Side-chain swaps in a minibinder against a Zobellella barstar domain

The target was a barstar (barnase inhibitor) domain-containing protein from Zobellella.

Target sequence: MTDTELTLLLKTGPARLCCLAPDAQLALELAATRLRLDFYPVDFGEVDSKAACLTQLAAALGLPDWFGHNWDALSDALTELGRPGGRGMVLCLQQVEPFACREHPSWLTLLDIMEETADYWGPQQPFWCVILSTSPALLSVPVLANH

Starting binder: NNFNTPEEVERLVEEAIKEILKKTKKSKGAREKMKKFAVEKVDEWAEEGWSPKAFERLAEVSKELIEETDSEFTKLVFQMFITLAGFAIADILN

Modelled complex:
């Protein structure tokens, strides 16, 4: 995907769960900055369990002390981040493959939550979940189609 | 436009780099501040009426200057300028 296509996607496309090549991180960050979308990088490199995943996401998103460290709590927290007057966000997950392979049921649950969150936020305040990987099919992440 | 000469583009790039590095000073959140300032600088140049050719020159100068520095922070800002020049050209042509 070219830099032009990336900016157009973030500006006009419906927010979604998607995959980009790892070398697109800088362009994604800059495109988000240009569009005034909040950018949250999350490194899964040391994530080896459901509990570590939830802890890593809570830290990256700055979730409050009442965060319950379970999937329902994560879903509620992501919903609450969609405050009135916000312009939207990009949640950028990287180094996900070890966790996705070793804890595959948890990985699929996470993807479901991300898709549900994107649907909930709506078009006025987009929620993007972008996974940086060369292996989208192995991660069960939709491949972006050029339309 | 008066931004077409290679020498003027190079001077503006060098001035912008110095300004950005001064404002960030390797502080906490330096990468985030660099992104904001680099975006603001390119937006200012677009608002001043830079042509696609001027932005092509921005990218060319930035690629050259990357090879002349050992500073990882300076290289990062040049990489940002290369990417942002591409966005600016696309905005003008579309």
């Amino acid at each position: 995907m070219t830099d032009t296509e990336l900016t157009l996607l973030l500006k006009t496309g419906p927010a979604r769960l998607c995959c980009l090549a790892p070398d697109a991180q800088l362009a994604l960050e800059l495109a988000a900055t240009r569009l005034r979308l909040d950018f949250y990088p999350v490194d899964f490199g040391e994530v080896d369990s459901k509990a570590a995943c939830l802890t890593q996401l809570a830290a990256a998103l700055g979730l409050p002390d009442w965060f319950g460290h379970n999937w329902d709590a994560l879903s509620d927290a992501l919903t609450e981040l969609g405050r009135p007057g916000g312009r939207g966000m990009v949640l950028c997950l990287q180094q996900v493959e070890p966790f996705a392979c070793r804890e595959h049921p948890s990985w699929l649950t996470l993807l479901d939550i991300m898709e549900e969150t994107a649907d909930y936020w709506g078009p006025q305040q987009p929620f993007w979940c972008v996974i940086l990987s060369t292996s989208p099919a192995l991660l069960s992440v939709p491949v972006l189609a050029n339309h | 436009n008066n931004f077409n000469t290679p020498e003027e583009v190079e001077r503006l790039v060098e001035e912008a780099i110095k300004e950005i590095l001064k404002k960030t000073k390797k502080s906490k959140g330096a990468r985030e501040k660099m992104k904001k300032f680099a975006v603001e600088k390119v937006d200012e140049w677009a608002e001043e009426g830079w042509s696609p050719k001027a932005f092509e020159r921005l990218a060319e100068v930035s690629k050259e200057l990357i090879e002349e520095t050992d500073s990882e922070f300076t290289k990062l800002v040049f990489q940002m300028f290369i990417t942002l020049a591409g966005f600016a050209i696309a905005d003008i042509l579309n």

Every structure and outcome here comes from prediction rather than measurement, and real binding may differ.

1. We began with D91Q in the binder's fourth helix, and predicted binding was greatly reduced. D91 had formed a salt bridge with target R34. Glutamine can hydrogen bond but has no charge, which may be why the variant found no dependable placement. The starting design remained the incumbent, our best so far.

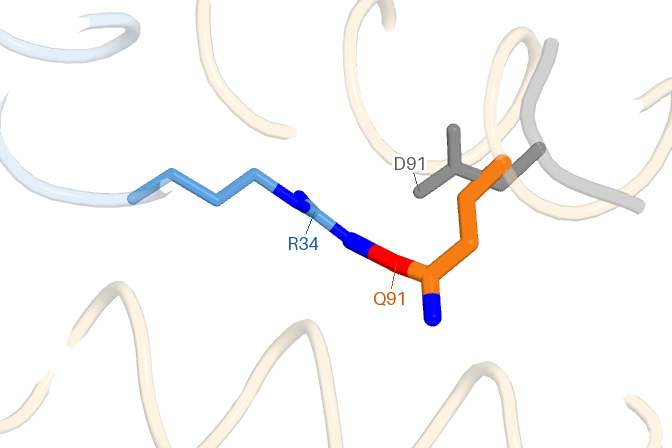
D91Q beside target R34, with the old side chain gray, the new one orange and target residues blue. Dashes in these pictures mark polar contacts in a single prediction; a bond that most other predictions lack is treated as absent in the text.

2. Next came R31F together with L84A, a pair computed to be strongly unfavorable. In the binder's second helix, R31 had paired with target E29; in the fourth, L84 had rested against target L30 and R34. The docking became uncertain, and the lost charge, the smaller side chain or both could have been responsible.

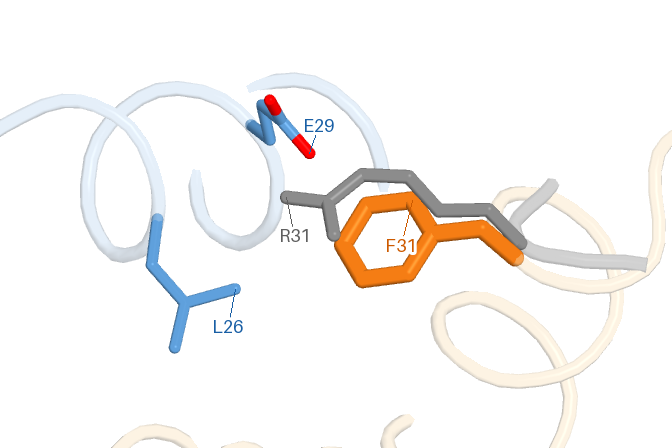
R31F near target L26 and E29, overlaid on the earlier design's pose.

3. With V39P, predicted binding was sharply reduced. V39, in the second helix, had nestled against target T33 and R34. Proline lacks the backbone hydrogen that a helix needs, so it plausibly disturbed both helix and contact. No reliable complex emerged.

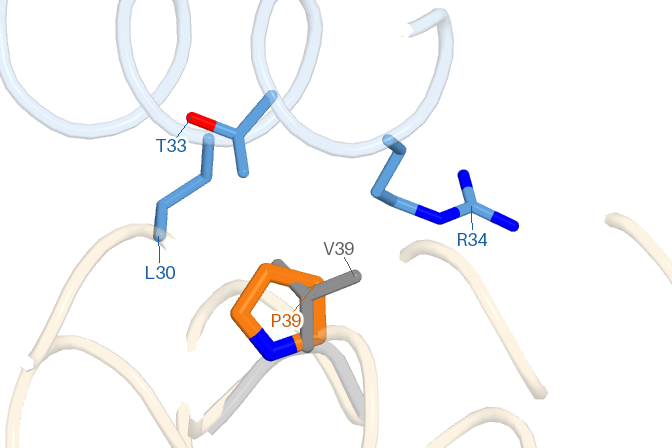
V39P with target L30, T33 and R34, superimposed on the earlier pose.

4. D91H was computed to be highly unfavorable. Histidine is mostly uncharged at neutral pH and cannot reproduce aspartate's salt bridge to target R34. As with glutamine, the binder's position became uncertain, suggesting that polarity alone was insufficient.

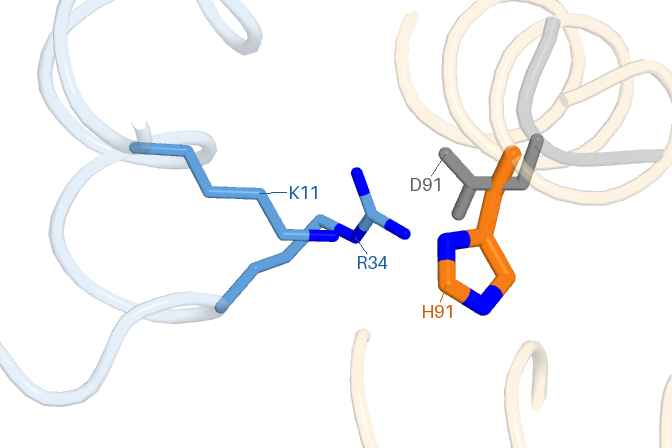
D91H near target K11 and R34, placed on the earlier pose.

5. V39L left predicted binding much reduced. Leucine is hydrophobic and comfortable in helices, yet no convincing arrangement replaced valine's fit against target T33 and R34. Perhaps that spot needed valine's compact shape, which neither leucine nor proline supplies.

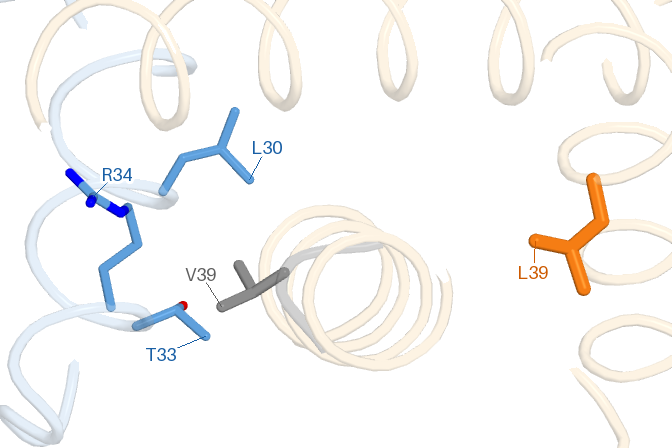
V39L with target L30, T33 and R34, overlaid on the earlier pose.

6. R31Y, on its own, was computed to be very unfavorable. Tyrosine's hydroxyl offers a hydrogen bond, but the ring has no positive charge to pair with target E29 as arginine had. The complex could not be modelled with confidence, and the incumbent stood.

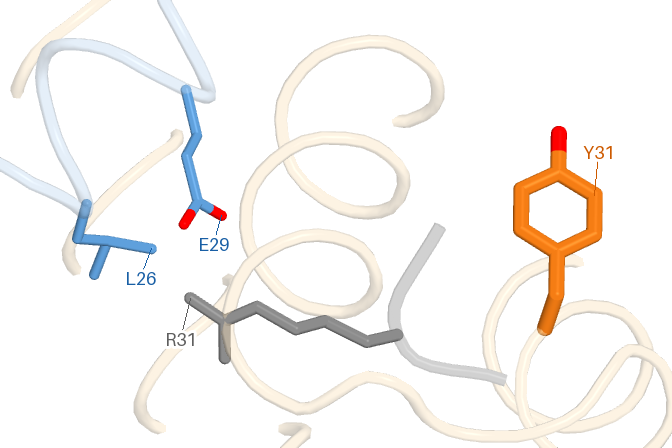
R31Y beside target L26 and E29, set into the earlier pose.

7. We then combined L84N and A90Q, and predicted binding was steeply reduced. Both swaps put polar amides in place of nonpolar side chains on the fourth helix, where L84 had met target L30 and R34, and A90 had met target T4. Amides can be costly to bury, but the unsettled docking could not be assigned to either swap.

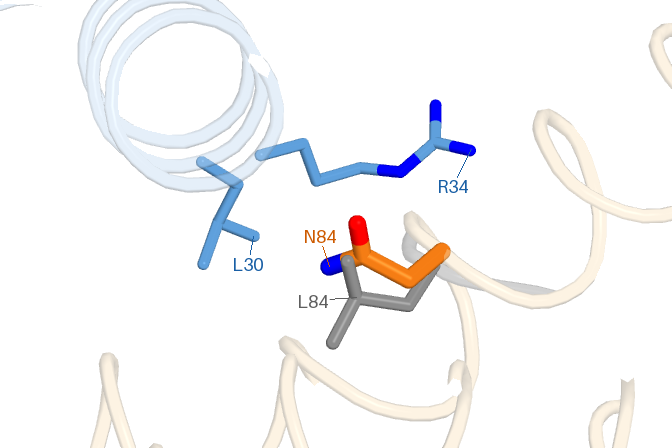
L84N against target L30 and R34, superimposed on the earlier pose.

8. K36Y, in the second helix, improved predicted binding and became the incumbent. Lysine had only grazed target T33, whereas tyrosine lay against it. The binder's neighboring K35 also gained T33 while letting go of target L30. The ring may have helped seat this helix, though the contacts alone could not establish that.

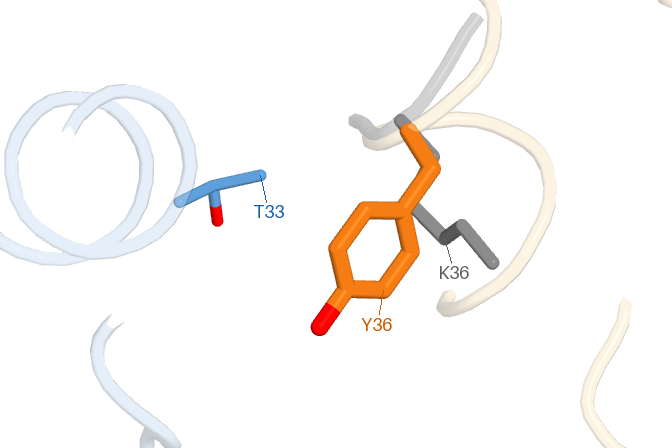
K36Y alongside target T33.

9. On that new background, R31P was computed to be severely unfavorable. It removed the salt bridge with target E29 and put proline into a helix, leaving no trustworthy placement. Backbone strain may have contributed, but every replacement tried here shared the loss of positive charge.

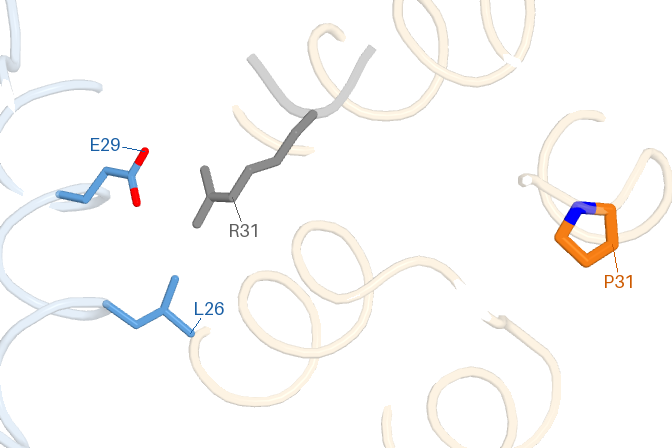
R31P near target L26 and E29, laid over the earlier pose.

10. For D91Y, predicted binding was again greatly reduced. An aromatic ring can stack against arginine, but no credible docking took the place of the salt bridge to target R34. Together with glutamine and histidine, this pointed to a need for aspartate's charge, and perhaps its small size.

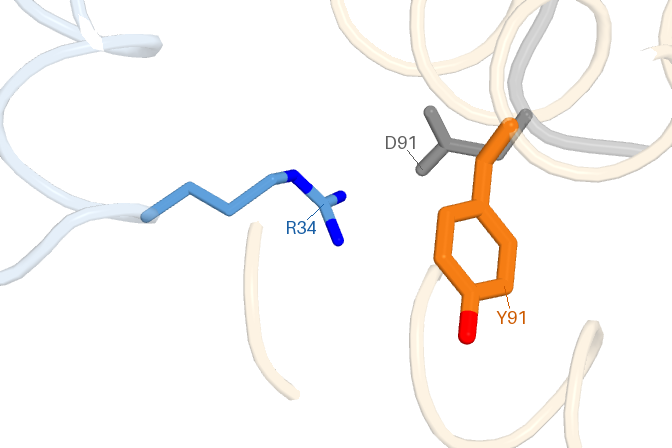
D91Y next to target R34.

11. The pairing of T83I and A90Y, both in the fourth helix, was computed to be favorable. T83 had touched target A27 and L30; isoleucine kept those and reached L26, which the binder's L76 now met too. Y90 retained alanine's contact with target T4, while binder K35 slipped off target T33. Fuller coverage of a hydrophobic patch was a plausible explanation, though neither swap was tested alone. Both went into the new incumbent.

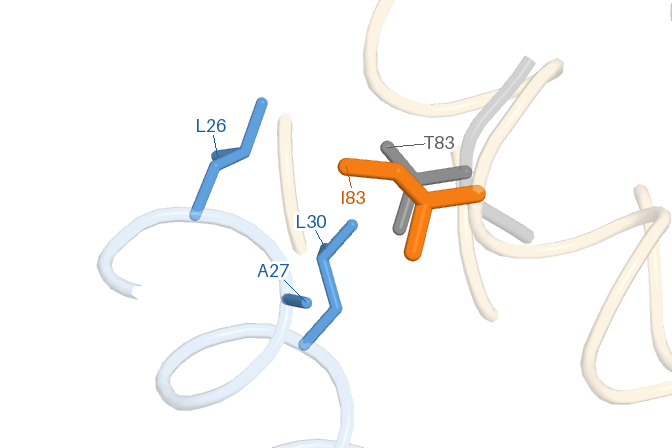
T83I among target L26, A27 and L30.

12. K35H reduced predicted binding by a wide margin. K35, in the second helix, had lain against target E29 and formed a salt bridge with it, and the variant had no well-defined docking. The swap changed shape as well as charge, and a stiff ring may have fitted poorly where a flexible chain had been.

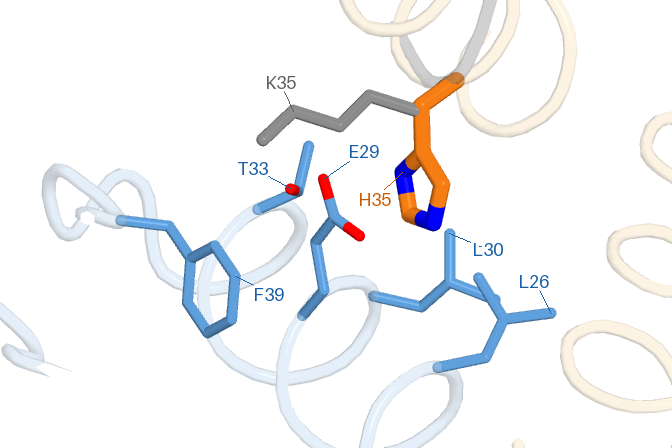
K35H with target L26, E29, L30, T33 and F39, overlaid on the earlier pose.

13. With Y36R, predicted binding was essentially unchanged. Arginine only brushed target T33, where tyrosine had made firmer contact. That close fit was therefore apparently dispensable by this stage, and it may not have been the whole reason for the earlier gain. The incumbent kept Y36.

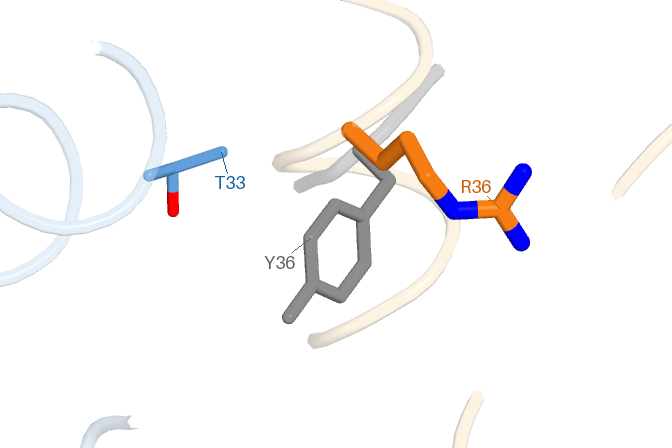
Y36R beside target T33.

14. P52V, in the binder's third helix, improved predicted binding, and the variant took over as incumbent. Neither proline nor valine made a lasting contact with the target, although binder K35 regained target T33. A subtle shift in the binder's fold was possible, but the contacts did not explain the result.

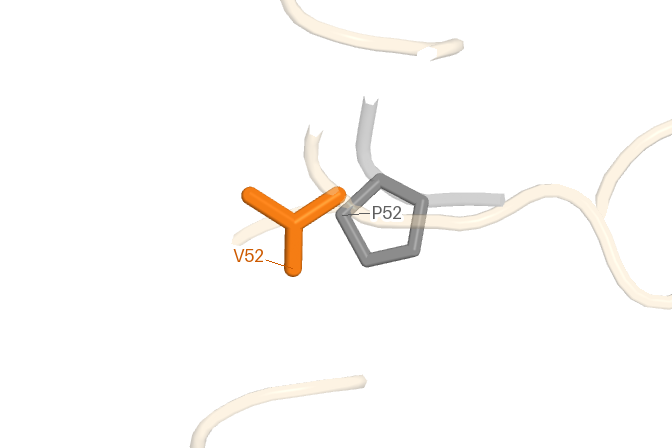
P52V, with no target residue near enough to be drawn.

15. K35A was computed to be about neutral. Lysine's salt bridge with target E29 disappeared, and alanine only skimmed target E29, L30 and T33. However, binder E32 also ceased to sit close to the similarly charged E29, and relief of that repulsion may have offset the loss. The bridge thus seemed optional, making histidine's shape the likelier problem at this position. K35 stayed.

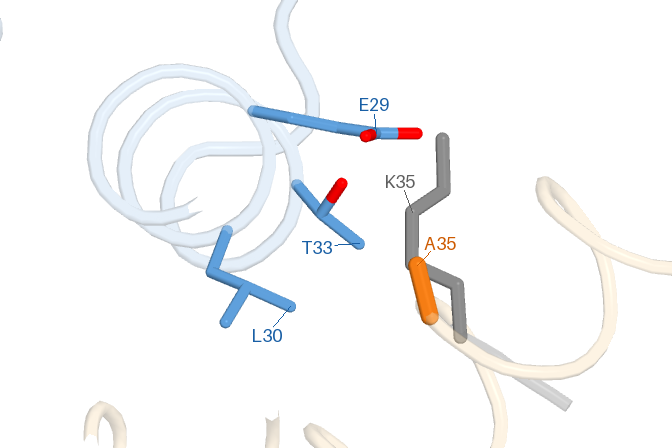
K35A facing target E29, L30 and T33.

16. F87H was computed to be strongly unfavorable. From the fourth helix, F87 had sat among target T4, A27, L30, A31 and R34. Histidine's smaller, more polar ring probably suited this largely nonpolar hollow poorly, and no secure placement was found.

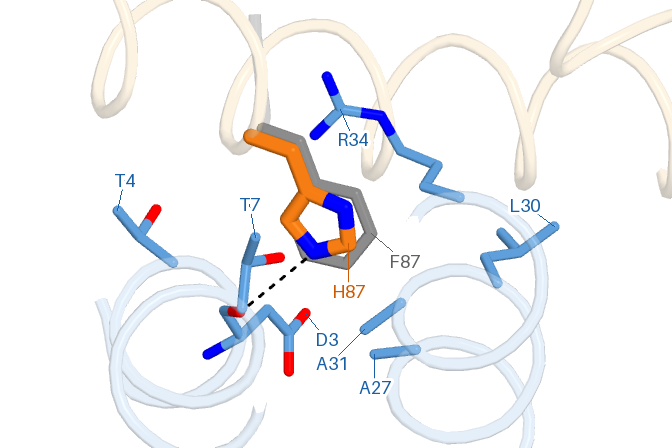
F87H surrounded by target D3, T4, T7, A27, L30, A31 and R34.

The best design overall was the variant from step 14, carrying K36Y, P52V, T83I and A90Y. Its predicted binding was greatly improved over the start, and its interface was modelled with confidence.

Final binder: NNFNTPEEVERLVEEAIKEILKKTKKSKGAREKMKYFAVEKVDEWAEEGWSVKAFERLAEVSKELIEETDSEFTKLVFQMFIILAGFAIYDILN

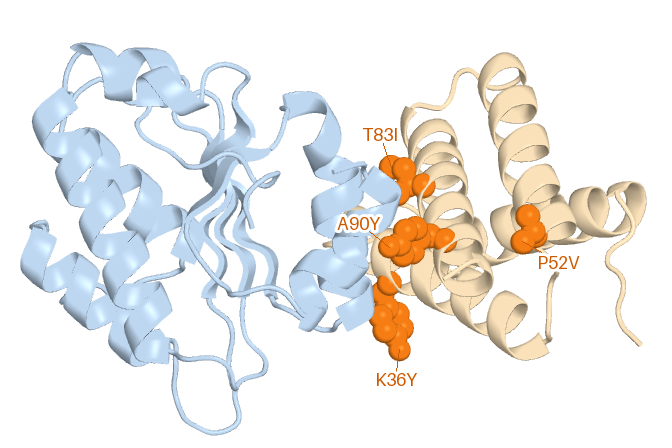
The final complex, with the target pale blue, the binder pale orange and side chains that differ from the start as orange spheres.

So what did this target want? The predictions favored a hydrophobic face on the binder's fourth helix, with L76, M80, I83, L84 and F87 covering the target helix around L26, A27, L30 and A31. They favored phenylalanine over histidine at binder position 87, and I83 together with Y90, which ended up against target T4 and E5. On the second helix, compact V39 suited target T33 and R34.

Around that face, the predictions favored complementary charges: binder R31 for target E29, and binder D91 for target R34. Binder positions 35 and 36 were more forgiving, accepting alanine and arginine respectively. Y36 and V52 each brought a computed gain, though neither was among the main contacts of the final interface.

The swaps to avoid, by these predictions, were uncharged residues at binder positions 31 and 91, proline or leucine at 39, and histidine at 35 or 87. Shrinking L84 or making it polar also looked risky, although it was only ever changed alongside another swap.